# Designing a minibinder for a rust fungus integrase zinc-binding domain

Target sequence: MDKDFHILFQLLIKDCKDPSLSSKLDETCKNPYDEGRFHPLDGILYHRTKHTCVIALTDRALINTTLHEFHDSFAAGHLSEERTLERVKTCSWWPNWKKYVAEYCQNL

Starting binder, a 64-residue minibinder: SSPRRFLYRIVARQLKRTYKKVKKGKVSKEDLEFGIKLIKNPYLARPSKRNKKYLKVFKKKLNQ

The predicted pose of the binder on its target:
Amino acid sequence: MDKDFHILFQLLIKDCKDPSLSSKLDETCKNPYDEGRFHPLDGILYHRTKHTCVIALTDRALINTTLHEFHDSFAAGHLSEERTLERVKTCSWWPNWKKYVAEYCQNL
Amino acid sequence: SSPRRFLYRIVARQLKRTYKKVKKGKVSKEDLEFGIKLIKNPYLARPSKRNKKYLKVFKKKLNQ
């Protein structure tokens, strides 16, 4: 994860469309990069699709806080994995985010 | 601005969680360094009395 974000910032900010550098990306980052989904602005990385533009979370601590926010904010009712997935999808993005949500919900 | 507002909220919650770890004596060096990095980045954290307090606390603990 940290290696991929370093490469992405090099490719997007340093004016580098170097195939030898982009080939080092994991598929979870390379496919979105090839599709032009990443947009840097003011030191923040955005992930854009046809329907959404959200923050790409590049730090594991912020990912964990996001998962706590969306799952634990309804702790008395305990949200389903599907509802947690929908909330994460509308606000943020990170590599393999669906897997992270599944693992978080299983450990609760 | 909705994505930016979400980011500010998540960063604020992360800083509060780190502060609670300091009070409980369960904070790591990595947690402190990350908290300081967040506060010092104006695109991630706005200046505030709370964040100035957190910065002072994190730096003091890191030097212990």

The target is an integrase zinc-binding domain-containing protein from Austropuccinia psidii MF-1, and the sequence may represent just one domain of it. The site combines strand residues such as Ile44 and Ile55, a helical stretch from Ala61 to Phe70, and nearby positions including Asp42, Asp59, Cys91 and Ser92. The starting binder lays its first helix across this surface, with further contacts from its second helix and a loop.

All structures and binding outcomes here come from prediction, not measurement. Each trial is made on, and compared with, the baseline, meaning the best design so far.

## Trial 1: Y8F

Rank Y8F against the baseline: which is predicted to bind the target more strongly?

Result: The variant appears stronger in the prediction. The substitution removes a hydroxyl from the binder's first helix, and neither Tyr8 nor Phe8 keeps a steady contact with the target. Elsewhere, binder Pro3 gains a contact with target Tyr46. A small adjustment in how the helix sits is possible, but the contacts at position 8 do not explain the gain. Y8F joins the baseline.

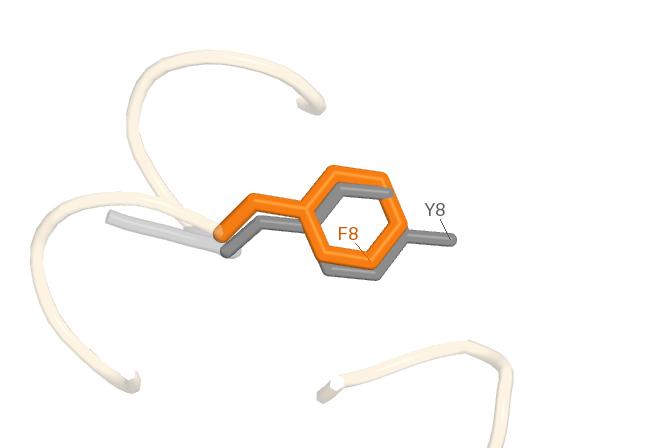
Y8F, with the old side chain in gray and the new one in orange; target residues, blue in these close-ups, are too distant to be drawn here. The close-ups each come from a single predicted structure, whose polar contacts are dashed; the discussion ignores those that don't recur across predictions.

## Trial 2: Q14Y and Y43F

Do Q14Y and Y43F together improve predicted binding to the target?

Result: Yes, the pair is predicted to bind more strongly. In the first helix, binder Gln14 touches target Leu62 and hydrogen-bonds to Thr65. Tyr14 gives up that bond and rests against both Ala61 and Leu62, a nonpolar patch that plausibly suits an aromatic ring. In the binder's loop, Tyr43 touches target Asp42 and Ile44, while Phe43 keeps only Asp42.

Binder Pro3 also picks up target Val54, and binder Arg17 loses its hydrogen bond to Thr65. Neither substitution can take the credit alone, and both are carried forward.

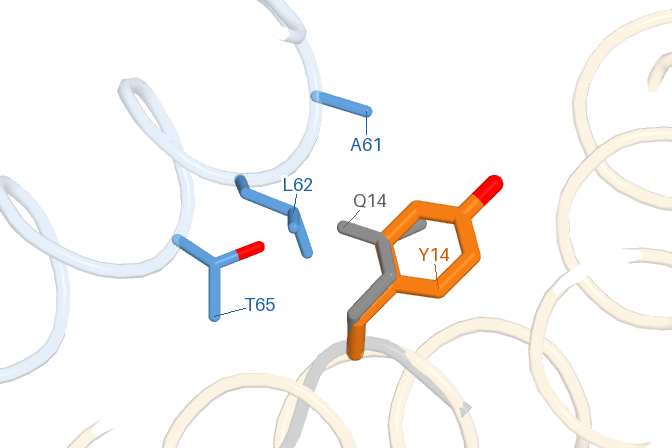
Q14Y beside target Ala61, Leu62 and Thr65.

## Trial 3: R4F

Pick the word for the R4F variant's predicted binding: stronger or weaker?

Result: Much weaker, by prediction. Binder Arg4, early in the first helix, only grazes target Asp42 and Tyr46, and Phe4 makes no lasting contact. So slight a change in contacts does not account for so large a loss. The positive charge may help near the acidic Asp42, or a hydrophobic ring may be poorly suited to this spot. The baseline keeps Arg4.

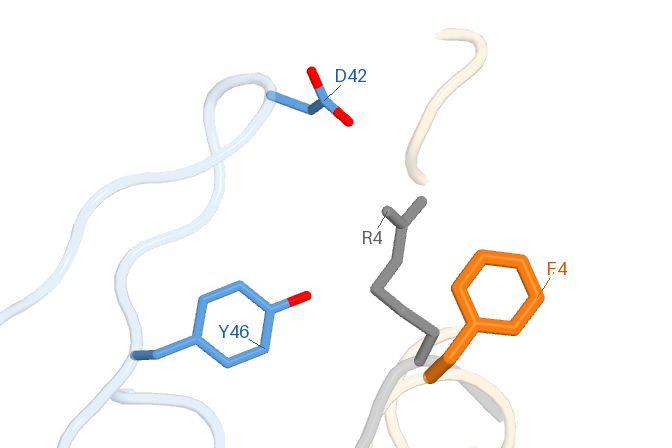
R4F with target Asp42 and Tyr46.

## Trial 4: R13A

Set R13A against the baseline: which is expected to bind more strongly?

Result: Neither; they look equivalent in the prediction. Binder Arg13, in the first helix, lies against target Thr65 and forms a salt bridge with Glu69. Ala13 still touches Glu69 but loses the charge pairing and the Thr65 contact, and binder Pro3 slips off target Val54. The salt bridge seems dispensable, perhaps because binder Arg9 also pairs with Glu69. With no gain, the substitution is not kept.

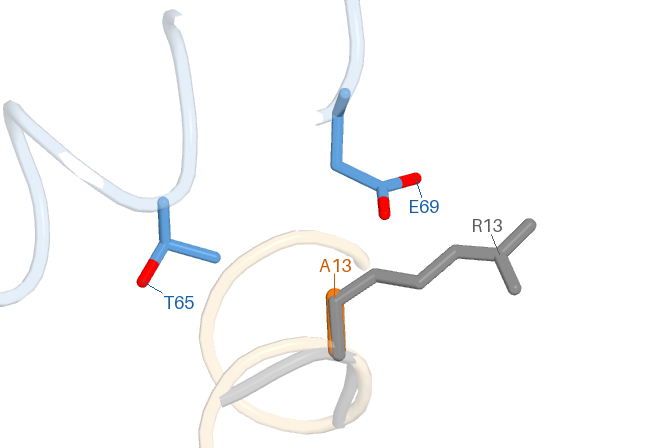
R13A with target Thr65 and Glu69.

## Trial 5: F6V and R13Q

Does combining F6V with R13Q improve predicted binding?

Result: No, it makes predicted binding far worse. Binder Phe6, in the first helix, nestles among target Thr66, Phe70, Cys91 and Ser92, whereas the smaller Val6 reaches only Cys91. Gln13 touches Glu69 without arginine's salt bridge or its contact with Thr65. Binder Pro3 also loses target Tyr46, and binder Ile10 loses Leu62.

Since position 13 tolerates alanine, the missing ring at position 6 is the likelier cause, although this trial does not separate the two. Both substitutions are dropped.

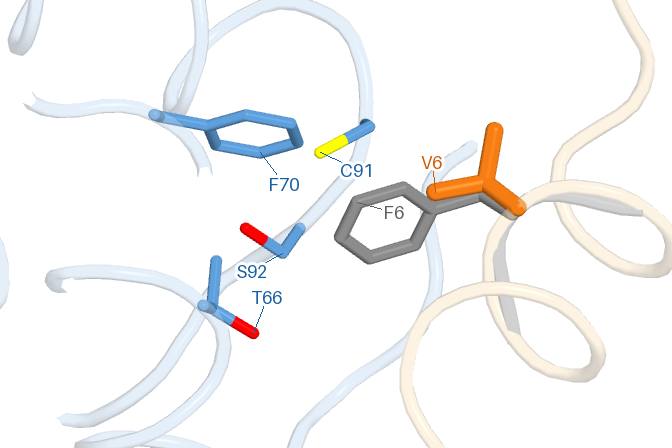
F6V among target Thr66, Phe70, Cys91 and Ser92.

## Trial 6: L7K

Is the L7K variant's predicted binding stronger or weaker?

Result: Weaker, according to the prediction. Binder Leu7, in the first helix, sits against the target's strand residues Ile44 and Ile55. Lys7 retains both contacts and adds a hydrogen bond to Tyr46. The new bond apparently does not repay the cost of replacing a branched nonpolar side chain with a flexible, charged one beside these isoleucines. Leu7 stays.

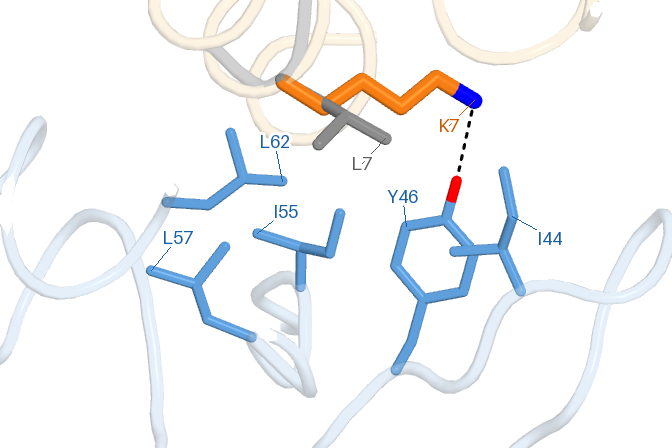
L7K with target Ile44, Tyr46, Ile55, Leu57 and Leu62.

## Trial 7: Y14M

Rank Y14M and the baseline: which has the stronger predicted binding?

Result: The baseline, by a wide predicted margin. Binder Tyr14 covers target Ala61 and Leu62, but with Met14 the complex cannot be placed with confidence, so there are no reliable new contacts to compare. Hydrophobic character alone seems insufficient here, and the flat, rigid ring may matter. This supports tyrosine in the present design without showing which substitution drove the gain in trial 2. Tyr14 is retained.

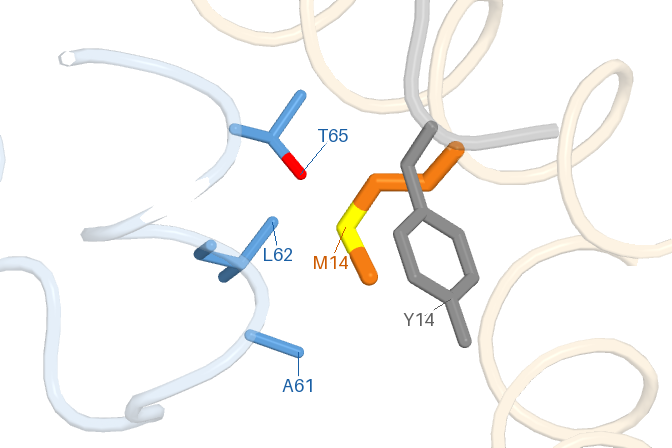
Y14M near target Ala61, Leu62 and Thr65.

## Trial 8: R13K

Is R13K expected to improve binding to the target?

Result: No, the predicted effect is roughly neutral. Binder Lys13 preserves the positive charge and touches target Glu69, yet reproduces neither arginine's salt bridge nor its contact with Thr65. As with alanine, losing these interactions costs little, which suggests a permissive position. The baseline is unchanged.

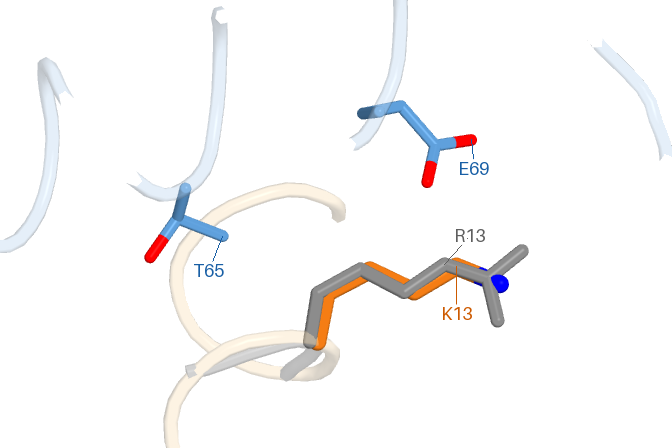
R13K with target Thr65 and Glu69.

## Trial 9: F6R and R17S

Choose the word for predicted binding with F6R and R17S: stronger or weaker?

Result: Far weaker in the model, and the binder docks differently. Binder Arg6 leaves the pocket that phenylalanine occupies among target Thr66, Phe70, Cys91 and Ser92. It instead touches Ile44 and Leu62 and forms a salt bridge with Asp59. Further along the first helix, Arg17's contact with target His68 gives way to a faint brush of Ser17 against Thr90.

The new salt bridge belongs to a less favored arrangement, so it is no sign of progress. The loss cannot be assigned to either substitution from this trial alone, and neither is kept.

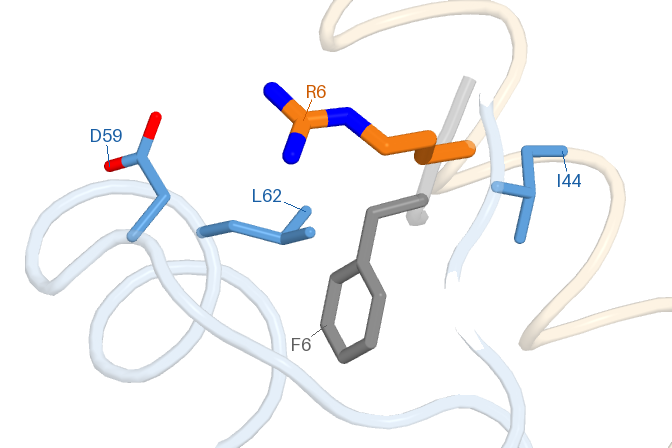
F6R with target Ile44, Asp59 and Leu62, the old binder overlaid on the new pose.

## Trial 10: F6M and L7A

Compare the variant carrying F6M and L7A with the baseline: which is predicted to bind more strongly?

Result: The baseline is predicted to bind far more strongly. Of Phe6's target partners, binder Met6 keeps only Cys91. Ala7 loses target Ile44 and scarcely reaches Ile55. Binder Pro3 also loses Ile55 and binder Ile10 loses Glu69, while binder Phe43 gains Ile44. Thinning the packing at neighboring positions probably loosens the first helix, though each substitution's share is unclear. Both are set aside.

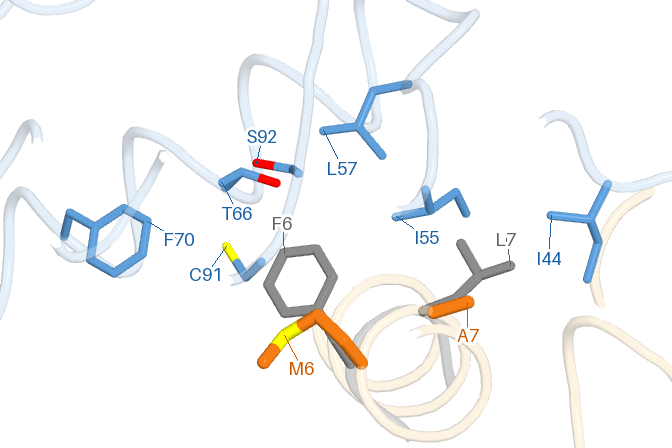
F6M and L7A with target Ile44, Ile55, Leu57, Thr66, Phe70, Cys91 and Ser92.

## Trial 11: R17L

Does R17L improve predicted binding to the target?

Result: No, predicted binding is about the same. Binder Arg17 rests against target His68, which Leu17 only skims. Meanwhile, binder Arg13 gains a salt bridge with target Asp72. Either the His68 contact contributes little or the new pairing offsets its loss. Arg17 remains in the baseline.

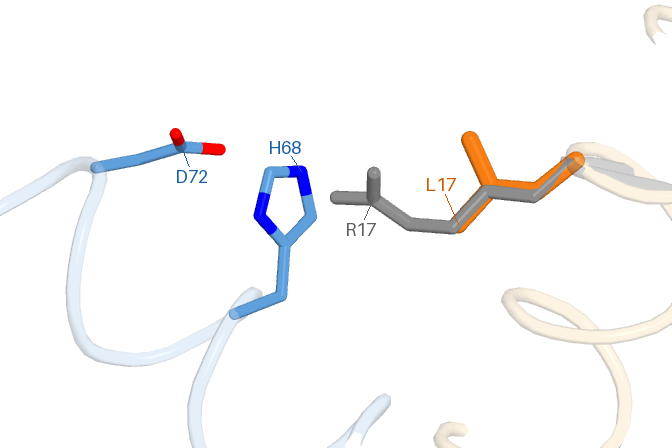
R17L with target His68 and Asp72.

## Trial 12: I10M

Which word fits the I10M variant's predicted binding: stronger or weaker?

Result: Neither; the two are predicted to be about equal. Binder Ile10, midway along the first helix, meets target Leu62, Thr65, Thr66 and Glu69. Met10 keeps all but Leu62. A flexible nonpolar side chain of similar size seems able to cover this part of the target helix adequately. It offers no advantage, so Ile10 stays.

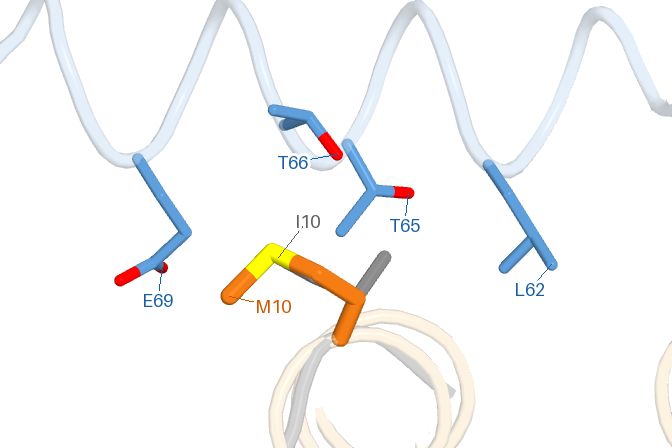
I10M against target Leu62, Thr65, Thr66 and Glu69.

## Trial 13: F6R

Rank F6R on its own against the baseline: which is expected to bind more strongly?

Result: The baseline appears much stronger in the prediction. Replacing binder Phe6 removes the ring from among target Thr66, Phe70, Cys91 and Ser92, and the Arg6 variant yields no trustworthy binding arrangement. A charged group is probably a poor match for this largely nonpolar pocket. F6R is thus enough to cause a large predicted loss without the R17S of trial 9, and it is discarded.

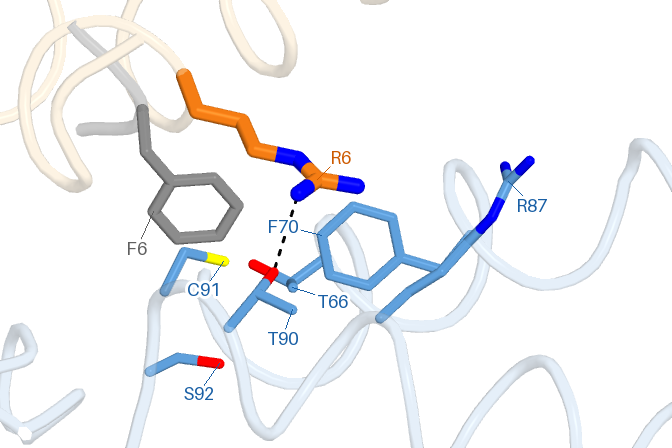
F6R with target Thr66, Phe70, Arg87, Thr90, Cys91 and Ser92.

## Trial 14: F6M

Does F6M alone improve predicted binding?

Result: No, it makes predicted binding much worse. Binder Met6 reaches target Phe70 and Cys91 but misses Thr66 and Ser92. As in the valine variant, binder Pro3 loses target Tyr46 and binder Ile10 loses Leu62. Taken together, the position 6 variants suggest that the pocket needs the breadth and shape of an aromatic ring, which may also help seat the rest of the helix. Phe6 is retained.

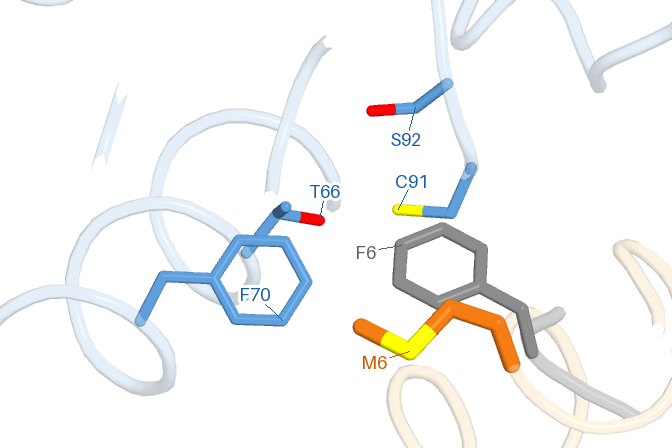
F6M among target Thr66, Phe70, Cys91 and Ser92.

## Trial 15: P3M

Pick the word for the P3M variant's expected binding: stronger or weaker?

Result: Much weaker, as modelled. Binder Pro3, at the start of the first helix, fits against target Tyr46, Val54 and Ile55. Met3 keeps Val54 and Ile55 but trades Tyr46 for Cys91. That exchange alone does not clearly explain the size of the loss. Proline's compact ring may fit the strands better, or its constrained backbone may help define the start of the helix. The baseline keeps Pro3.

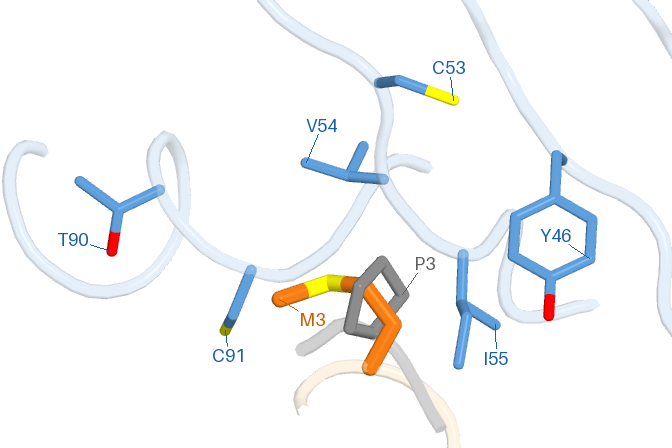
P3M with target Tyr46, Cys53, Val54, Ile55, Thr90 and Cys91.

## Trial 16: L7S and F34K

Rank the variant carrying L7S and F34K against the baseline: which is predicted to bind more strongly?

Result: The baseline is predicted to be far stronger. Binder Ser7 loses leucine's contact with target Ile44 and hardly meets Ile55. In the second helix, Phe34 lies across target Asp59, Ala61 and Leu62, whereas Lys34 only brushes Asp59 and Ala61 and forms no salt bridge. Binder Pro3 loses Ile55, and a new salt bridge between binder Arg4 and target Asp42 does not rescue the design.

Both substitutions put polar side chains over nonpolar surface, a likely cause of the loss, but their effects are not separated. Neither is carried forward.

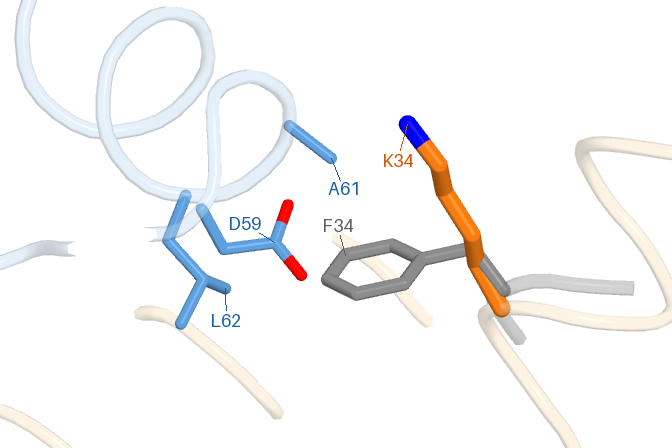
F34K with target Asp59, Ala61 and Leu62.

## The final design

The best design overall comes from trial 2 and carries Y8F, Q14Y and Y43F. It is predicted to bind far more strongly than the starting binder, and its modelled interface is a confident one.

Final sequence: SSPRRFLFRIVARYLKRTYKKVKKGKVSKEDLEFGIKLIKNPFLARPSKRNKKYLKVFKKKLNQ

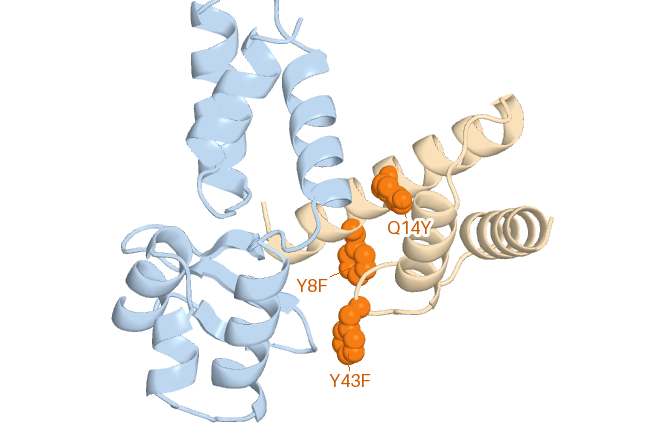
The whole final complex, with the target in pale blue, the binder in pale orange and side chains that differ from the start as orange spheres.

## What this target wants from a binder

The predictions favor well-fitted, largely nonpolar packing along the binder's first helix. The clearest preferences are for Phe6 in the pocket around target Phe70 and Cys91, Tyr14 over Ala61 and Leu62, Pro3 against Tyr46, Val54 and Ile55, and Leu7 against Ile44 and Ile55. Position 10 accepts isoleucine or methionine against the target helix. Binder Val11 and Phe34 add cover over Leu62, and Arg9 pairs with Glu69, though none of these is tested alone.

The predictions also favor phenylalanine over tyrosine at binder position 8 and arginine over phenylalanine at position 4, for reasons the contacts leave open. Phe43 is supported only in combination with Tyr14. There is more freedom at position 13, which accepts alanine or lysine, and at position 17, which accepts leucine.

The modelled results argue against methionine in place of the rings at positions 3, 6 and 14, against charge at positions 6 and 7, and probably against shrinking either of those two side chains. In these predictions, a new hydrogen bond or salt bridge does not make up for a poorer fit to the target's nonpolar surface.